# Fitting an antibody to a response regulator

A tyrosine stands out on one helix of the target, a response regulator from Bacteroidota, with hydrophobic residues and acidic side chains around it. That helix, a loop and a second helix make up the site considered here. The binder is an antibody Fv with a heavy and a light chain. All the structures and binding effects that follow are computed, not measured.

Target sequence: MEKRILIFDDDVTILDIMEYVLEDKGWKVFISNQSNNAIEKVTSIMPCIIIMDYNIPDIGGVNAIKNIKKQKELQHIPIVLFSAHADIKKLATDAQADAYLSKPFDLGNLYKTLEQLSKNN

Starting design: VH: QVQLVQSGAEVKKPGASVKVSCKASGYTSSNIAINWMRQAPGQGLEWMGWILPSEGDTTYADKFQGRVTFTLDTSISTAYMELSRLRSDDTAVYYCARLEVEEGALLLLYWGQGTLVTVSS VL: DVVMTQSPLSLPVTLGQPASISCRSSQSLVHRKGYKFLHWYLQKPGQSPQLLIYLVSNRLSGVPDRFSGSGSGTDFTLKISRVEAEDVGVYYCMQLLINSVTFGQGTKLEIK

Predicted complex (target, then binder):
């Protein structure tokens, strides 16, 4: 099975490093720099995991997660909330994200989070 | 605020082994990779490999494969490097450094103070 | 295997004068998506290496603006616009990949 990951983020610096480290672990990386078309983007890709930036332009990361979770066909896809916000754990819980990742991220935390989410079918 | 404190200098005979410790303090995420380098007197830096606490993620540089072992004790935030079958040309200062993701880059930002290992007959 | 070659290996400089250090790699250090693998370190006498410049040209916070990095592909340069006494040490260019780290031979900067 191809390991597809979709990242919603508009920060090219973060995307460059994330794409490199995830490709090193065998992920095929897809990117969206906006959130207003999140459902269409997720449906067209059907990723195994979504990383959602809190500050993604348009409707924002929290609303994008909630919208995806409302779609019966998409609600099974694990979503990681990605933010520098001090209250990220609470924000992830409120958004119904399946995990969270702080900015700046630790490489080990990134890999462990994705590995754990991949095991939970 | 992150500090890496290494164990003290060692004097060893050829054929012995040495185990150098590297304890992290300050911000203490257990999921950060530890790299090991060495520097022979009057010479440049040489990478020995790295260890990540996620399952099975240890890489040894080809030159050291079979003689070096990296381990972690995450309960005390301490990494170890053990080099066996020591030779006189293993005399060097040994460094640990953490692999950070900062400013969108993979960086060896925090280094230990170094541990001198002298191998002499 | 990537080979990193620095020039010069010894660099005596008069205080207040500029200095320039060259680093060449046997392979491109720029990822196809633009990510750059080249960094510069200074090891002052008796100290551990410390990062100066990351991703070719970015100064780490606290590094004086007299330090600048440039380059692309296989050719990279570290410049010091006005050398000060505290700049003495050995300068290394370094390629950092997740599974491989390679250093140049080092350039020893001394005040003459």
């Amino acid at each position: 099975m191809e390991k597809r990951i979709l990242i919603f983020d508009d920060d090219v610096t973060i995307l460059d490093i994330m794409e490199y480290v995830l490709e090193d672990k065998g992920w095929k990386v897809f990117i969206s720099n906006q959130s207003n078309n999140a459902i269409e983007k997720v449906t067209s890709i059907m990723p195994c995991i979504i990383i959602m930036d809190y500050n993604i332009p348009d409707i924002g990361g929290v609303n994008a997660i909630k919208n995806i979770k409302k779609q019966k066909e998409l609600q099974h896809i694990p979503i990681v909330l990605f933010s520098a916000h001090a209250d990220i754990k609470k924000l992830a819980t409120d958004a119904q994200a399946d995990a969270y990742l702080s900015k700046p991220f630790d490489l080990g935390n990134l890999y462990k989070t994705l590995e754990q989410l991949s095991k939970n079918n | 605020q992150v500090q890496l404190v290494q164990s003290g200098a060692e004097v060893k005979k050829p054929g012995a082994s040495v185990k150098v410790s590297c304890k992290a303090s300050g911000y203490t995420s257990s999921n950060i990779a530890i790299n090991w380098m060495r520097q022979a007197p009057g010479q440049g830096l040489e990478w020995m490999g790295w260890i990540l606490p996620s399952e099975g993620d240890t890489t040894y540089a080809d030159k050291f494969q079979g003689r070096v072992t990296f381990t972690l004790d995450t309960s005390i935030s301490t990494a170890y490097m053990e080099l066996s079958r020591l030779r006189s040309d293993d005399t060097a200062v040994y460094y640990c450094a953490r692999l950070e993701v900062e400013e969108g880059a993979l960086l060896l930002l925090y280094w230990g103070q170094g541990t001198l290992v002298t191998v002499s007959s | 295997d990537v080979v990193m070659t620095q020039s010069p290996l010894s660099l005596p400089v008069t205080l207040g004068q500029p200095a320039s250090i060259s680093c060449r790699s046997s392979q491109s250090l720029v990822h196809r998506k633009g990510y750059k693998f080249l960094h510069w370190y200074l090891q002052k006498p008796g100290q551990s290496p410390q990062l100066l410049i990351y991703l070719v040209s970015n100064r780490l916070s606290g590094v004086p603006d007299r330090f600048s990095g440039s380059g692309s592909g296989t050719d990279f340069t570290l410049k010091i616009s006005r050398v000060e006494a505290e700049d003495v040490g050995v300068y290394y260019c370094m390629q950092l990949l997740i599974n491989s780290v390679t250093f140049g031979q080092g350039t020893k900067l001394e005040i003459k």

Residues are numbered sequentially along each chain, without a standard antibody scheme. Each design is made from the current lead and compared with it, beginning with the starting design.

## Around the target's Tyr20 helix

What happens when heavy L106W is paired with light K33H? The design scores far below the current lead. Heavy Leu106 rests against target Ile17, Tyr20 and Val21, while light Lys33 forms a salt bridge with target Glu19. The variant has no reliable predicted pose. Tryptophan may crowd the hydrophobic patch, and a mostly neutral histidine may give up the charge pair, but the two effects cannot be separated.

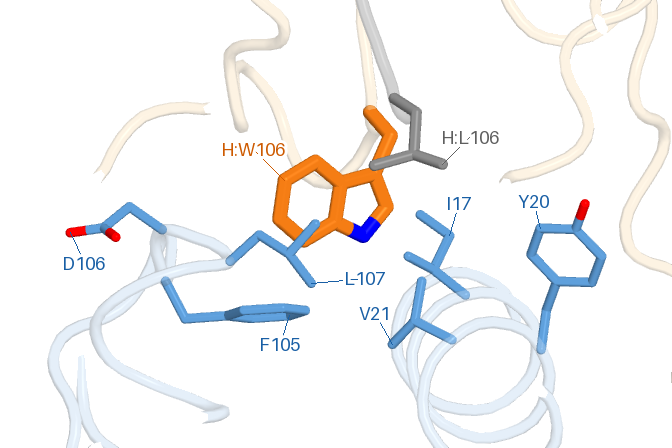
Heavy L106W is shown with the old side chain in gray, the new one in orange, and target residues including Ile17, Tyr20 and Val21 in blue. The close-ups each come from a single predicted structure, whose polar contacts are dashed; the text counts only contacts that most of the models share.

How does trimming a ring with light Y35A affect the design? It scores about the same, and the change is not kept. Light Tyr35 lies against target Asp16 and Ile17, whereas alanine makes no lasting contact. Gains elsewhere may compensate: light Arg32 pairs with target Glu19, light Leu97 meets target Tyr20, and light Ile98 reaches target Leu107.

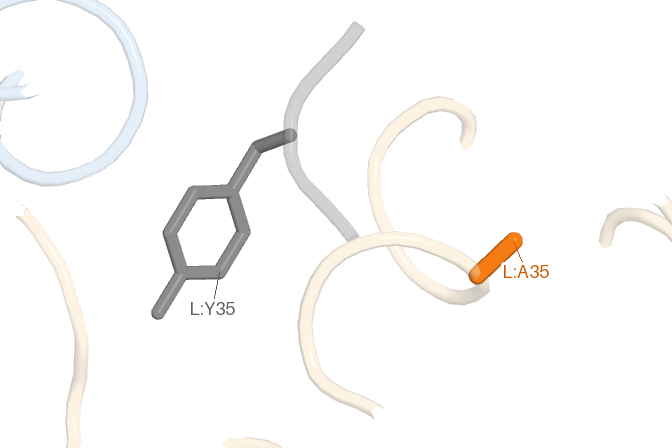
Light Y35A is shown with the old binder laid onto the new pose and no target residue close enough to draw.

What comes of combining heavy D57W, light Y35F and light F37L? This design is predicted to bind far more weakly. In the current lead, heavy Asp57 pairs with target Lys25, light Tyr35 touches target Asp16 and Ile17, and light Phe37 leans on target Tyr20. The variant cannot be placed with confidence, so the loss of the acid or of the ring beside Tyr20 is only a possible cause.

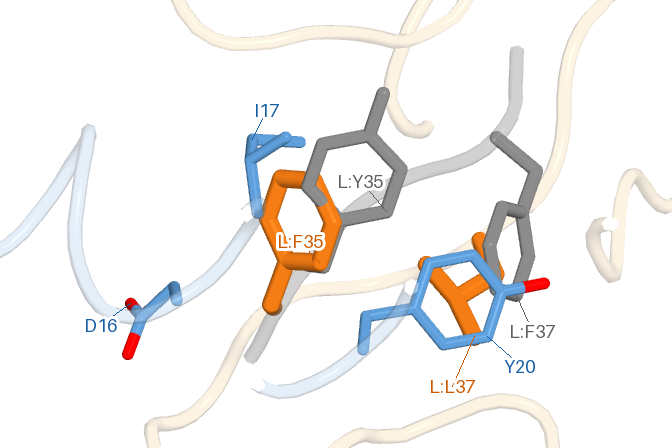
Light Y35F and F37L appear beside target Asp16, Ile17 and Tyr20.

How does the site take the larger aromatics of heavy E55Y, heavy L106W and light F37W? The design scores far below the current lead, and its pose is uncertain. Replacing heavy Glu55 removes an acid close to target Glu115, which in principle eases repulsion. However, both tryptophans replace residues that already touch target Tyr20, so crowding there could outweigh any relief.

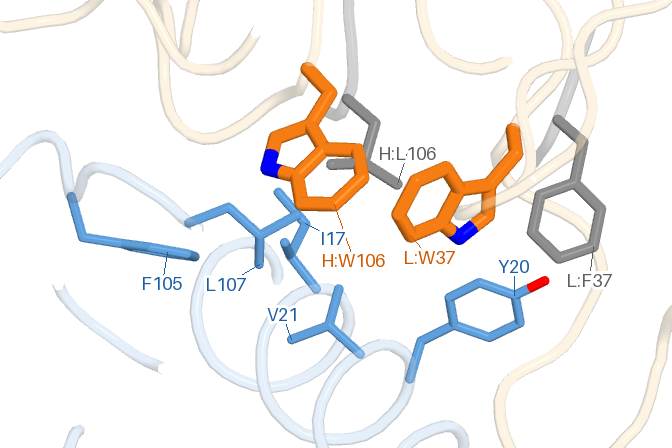
Heavy L106W and light F37W are drawn with target Ile17, Tyr20, Val21, Phe105 and Leu107.

## The first heavy loop and target Asp106 to Asn109

What if heavy N31R and heavy E55R accompany light F37W? Predicted binding is far weaker, and no dependable pose emerges. Arginine at heavy 55 could complement target Glu115. Yet heavy Asn31 fits closely against target Gly108 and Asn109, hydrogen bonding to both, and a long arginine may not fit there. The tryptophan beside target Tyr20, shared with the previous design, is another suspect.

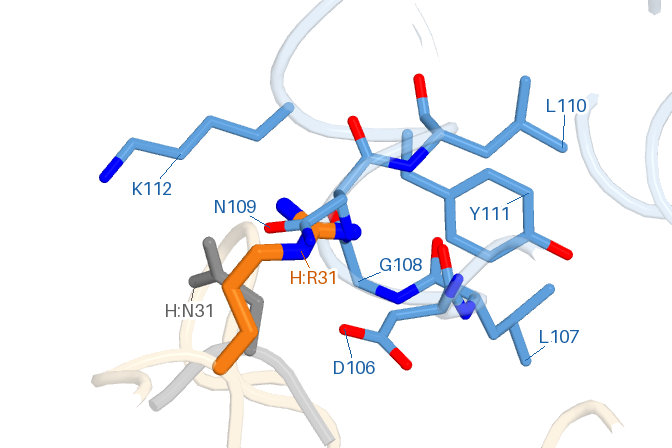
Heavy N31R is laid onto the earlier design's pose, alongside target residues Asp106 through Lys112.

Where do heavy Y27R, heavy I32H and light L97Y leave the design? It scores roughly level with the current lead, which stays in place. Each new residue behaves like the old one: heavy 27 has no stable contact, heavy 32 sits against target Asp106, and light 97 only grazes target Tyr20. Added packing of heavy Leu52 with target Leu107, and of heavy Ser54 with target Gly108, brings no evident net benefit.

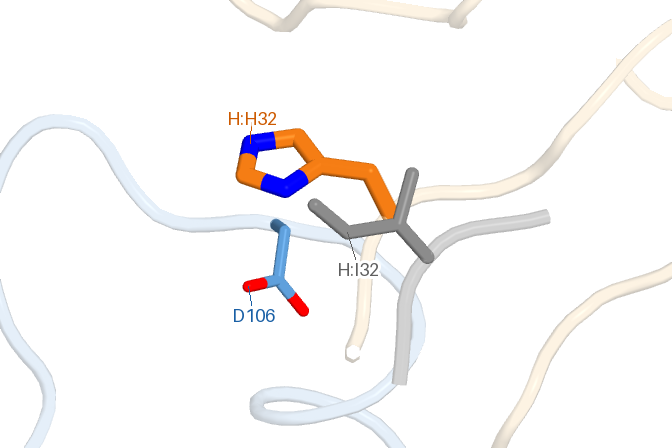
Heavy I32H is shown next to target Asp106.

What is the effect of heavy S29D with heavy N31G? Predicted binding is essentially unchanged, and neither is carried forward. Heavy 29 trades a hydrogen bond to target Asp106 for packing against target Asn109, while glycine gives up the close contacts of heavy Asn31. Among other shifts, heavy Ala33 gains a backbone hydrogen bond to target Asp106, and heavy Leu106 loses touch with target Tyr20 and Val21. The gains and losses may simply cancel.

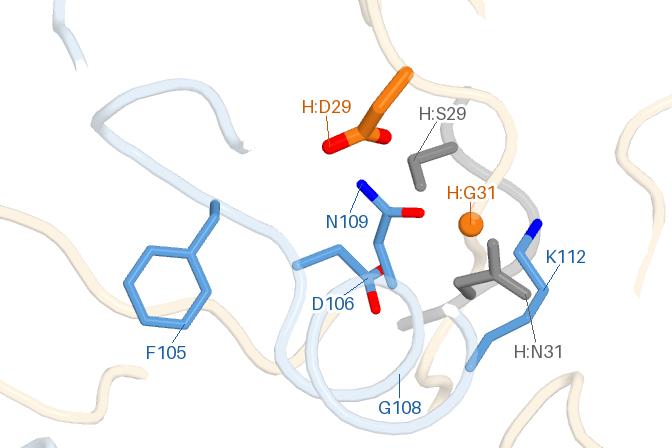
Heavy N31G and S29D appear with target residues including Asp106, Gly108 and Asn109.

## The third heavy loop and target Ile17

How do heavy G104D, light R32H and light Y35F fare together? They score far below the current lead, with no trustworthy pose to inspect. Heavy Gly104 just brushes target Thr13 and Ile17, so aspartate would add bulk and charge near an already acidic helix. Histidine probably also weakens the salt bridge that light Arg32 makes with target Glu23, while light 35 loses only its hydroxyl.

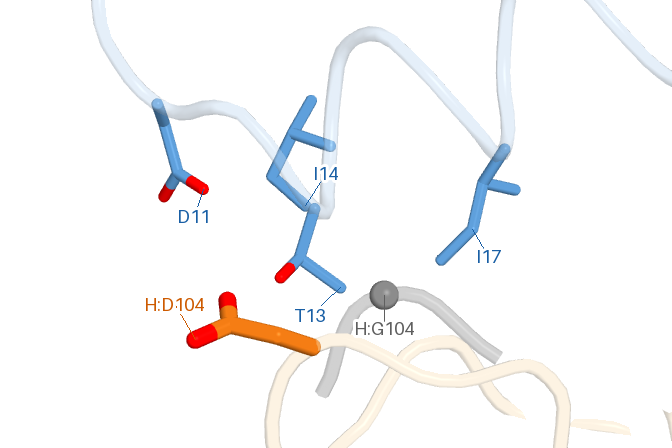
Heavy G104D is drawn with target Asp11, Thr13, Ile14 and Ile17.

What does heavy L106Y do on its own? The design is predicted to bind far more weakly, and here a single change is responsible. Its contacts cannot be read reliably, but the patch formed by target Ile17, Tyr20 and Val21 seems to suit leucine better than a large aromatic. That reading also fits both designs containing heavy L106W.

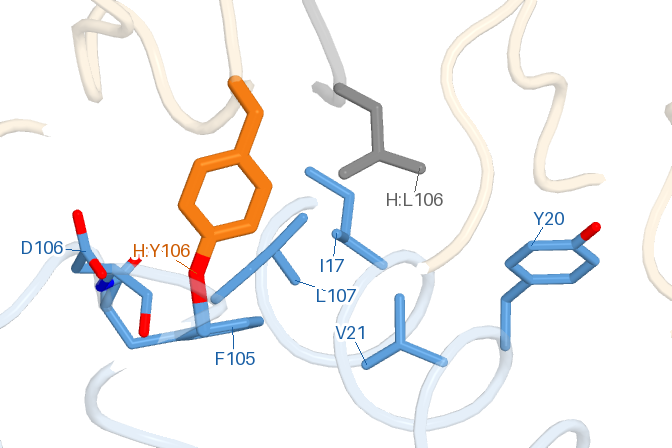
Heavy L106Y is shown among target residues including Ile17, Tyr20, Val21 and Phe105.

What follows from heavy Y27F, N31H and G104E in one design? It scores far below the current lead and has no well-defined pose. Heavy Tyr27 has no steady contact to lose at this stage. The other changes enlarge the residue beside target Gly108 and Asn109 and put an acid near target Thr13 and Ile17. Both echo earlier setbacks, although neither is tested alone.

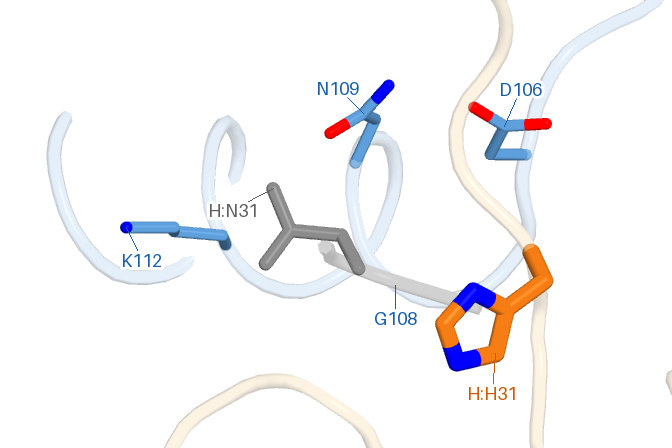
Heavy N31H is laid onto the earlier design's pose near target Asp106, Gly108, Asn109 and Lys112.

## The flanks of the two target helices

How does the design respond to heavy T28G, heavy G56D and light Y35K? It scores far above the current lead and takes its place, with all three changes kept. Heavy Gly28 makes a backbone hydrogen bond to target Asn109, where threonine had no stable contact. Heavy 56 stays clear of the target, and light Lys35 only skims target Thr13 and Asp16, giving up the tyrosine's packing.

Nearby, heavy Asn31 exchanges several contacts with target Gly108 and Asn109 for a bond between its backbone and that of Asn109, plus packing against target Lys112. Heavy Ala33 gains a backbone hydrogen bond to target Asp106. Glycine may let this loop settle differently, and lysine may suit the acidic helix, but no single change can take the credit.

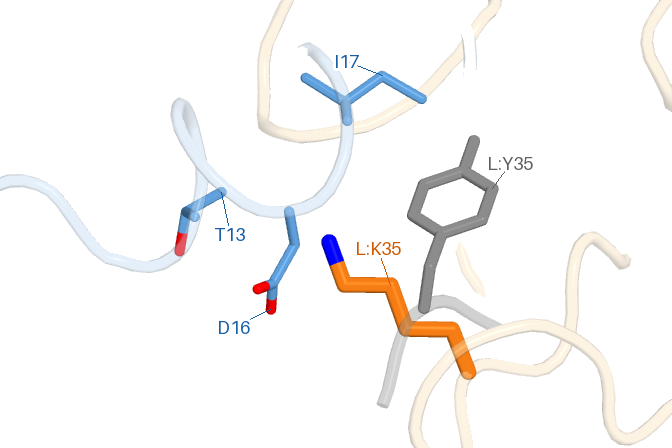
Light Y35K appears with target Thr13, Asp16 and Ile17.

What happens when heavy L52E swaps a hydrophobic side chain for an acid? The design is predicted to bind more tightly and becomes the current lead. Glutamate keeps leucine's contact with target Tyr111 and adds a salt bridge to target Lys25, which probably explains the gain: its carbon stem can pack while its tip pairs with a charge. Heavy Ser54 also switches its hydrogen bond from target Glu115 to Lys25.

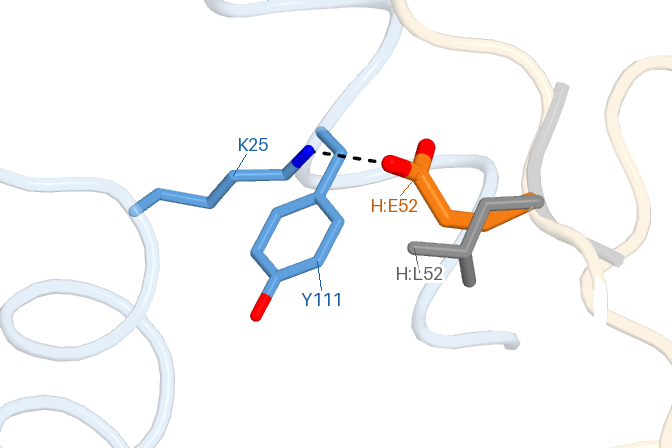
Heavy L52E is drawn with target Lys25 and Tyr111.

## Along target Ser102 to Leu107

What does removing a hydroxyl with heavy Y27F do now? The design scores far below the current lead, so tyrosine stays. In this background, heavy Tyr27 rests on target Ser102 and hydrogen bonds to the backbone of target Pro104. Phenylalanine holds neither contact, and backbone bonds from heavy Asn31 to target Asn109 and from heavy Leu99 to target Leu107 also disappear. The hydroxyl appears to anchor the loop. Heavy Y27R was probably tolerated earlier because the tyrosine was not then engaged.

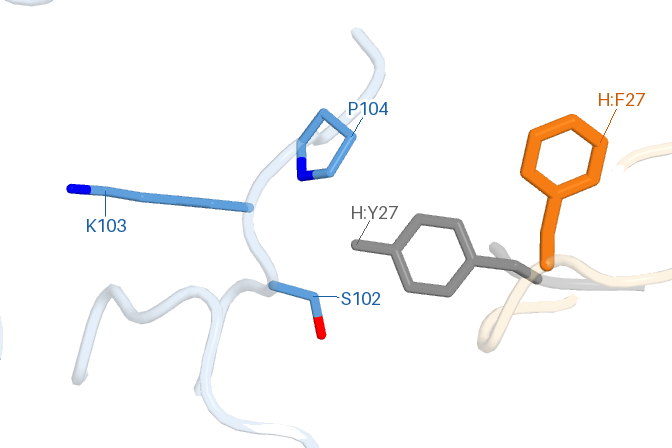
Heavy Y27F is shown beside target Ser102, Lys103 and Pro104.

How do heavy W50Y and heavy E100Q compare with the current lead? Together they score above it, and both are kept. Heavy Glu100 puts a negative charge close to target Asp106, whereas neutral glutamine packs against that residue. Heavy Tyr50 only grazes target Leu107 and Tyr111, where tryptophan lay against Leu107. Heavy Val101 also loses contact with target Leu107, and heavy Leu106 with target Tyr20 and Val21. Relief of repulsion is a plausible reason for the gain, though the two changes are not separated.

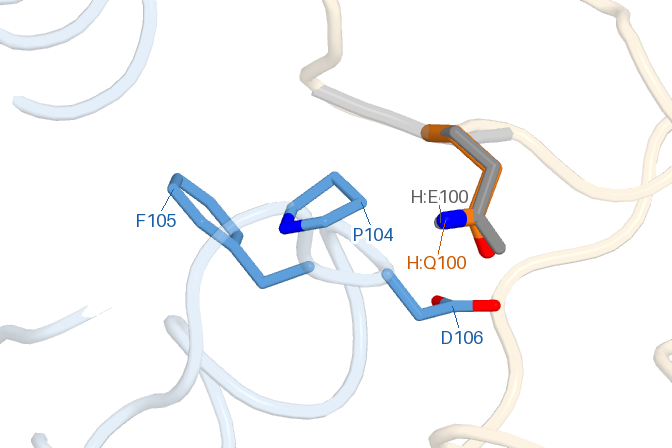
Heavy E100Q appears with target Pro104, Phe105 and Asp106.

## The interface as a whole

This last design is the best of the series and is predicted to bind far more tightly than the start, with a confidently modelled interface. It carries heavy T28G, W50Y, L52E, G56D and E100Q, together with light Y35K.

Final design: VH: QVQLVQSGAEVKKPGASVKVSCKASGYGSSNIAINWMRQAPGQGLEWMGYIEPSEDDTTYADKFQGRVTFTLDTSISTAYMELSRLRSDDTAVYYCARLQVEEGALLLLYWGQGTLVTVSS VL: DVVMTQSPLSLPVTLGQPASISCRSSQSLVHRKGKKFLHWYLQKPGQSPQLLIYLVSNRLSGVPDRFSGSGSGTDFTLKISRVEAEDVGVYYCMQLLINSVTFGQGTKLEIK

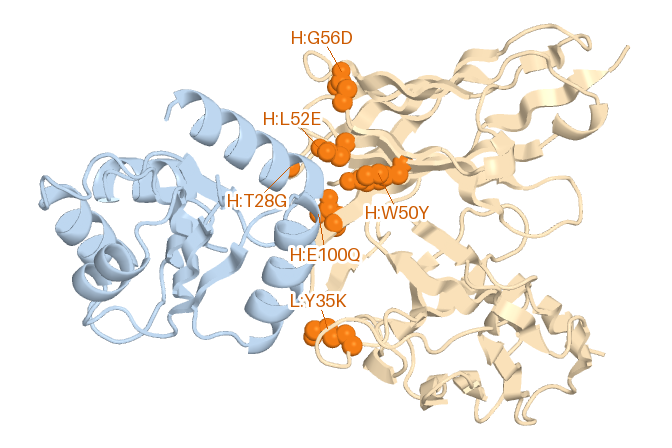
The whole final complex shows the target in pale blue, the binder in pale orange, and the side chains that differ from the start as orange spheres.

The predictions favor a binder that follows the target from Ser102 to Asn109 with backbone hydrogen bonds, supplied here by heavy Gly28, Asn31, Ala33, Leu99 and Val101. In this arrangement, heavy 27 needs tyrosine with its hydroxyl to reach the target backbone.

They also favor charges matched to their neighbors. Acids at heavy 52 and 57 meet target Lys25, while light Arg32 and Lys33 face the acidic patch of target Glu19 and Glu23. Target Asp106 is met by basic heavy Arg98 and neutral heavy Gln100. Around target Tyr20, light Phe37 and Ile98 provide the hydrophobic packing.

The clearest things to avoid are losing the hydroxyl of an engaged heavy Tyr27 and putting a large aromatic at heavy 106, even though leucine there is no longer a main contact. With less certainty, because these changes only come in combinations, the predictions also disfavor acids at heavy 104, larger residues at heavy 31, replacements for light Phe37, and the removal of existing salt bridges.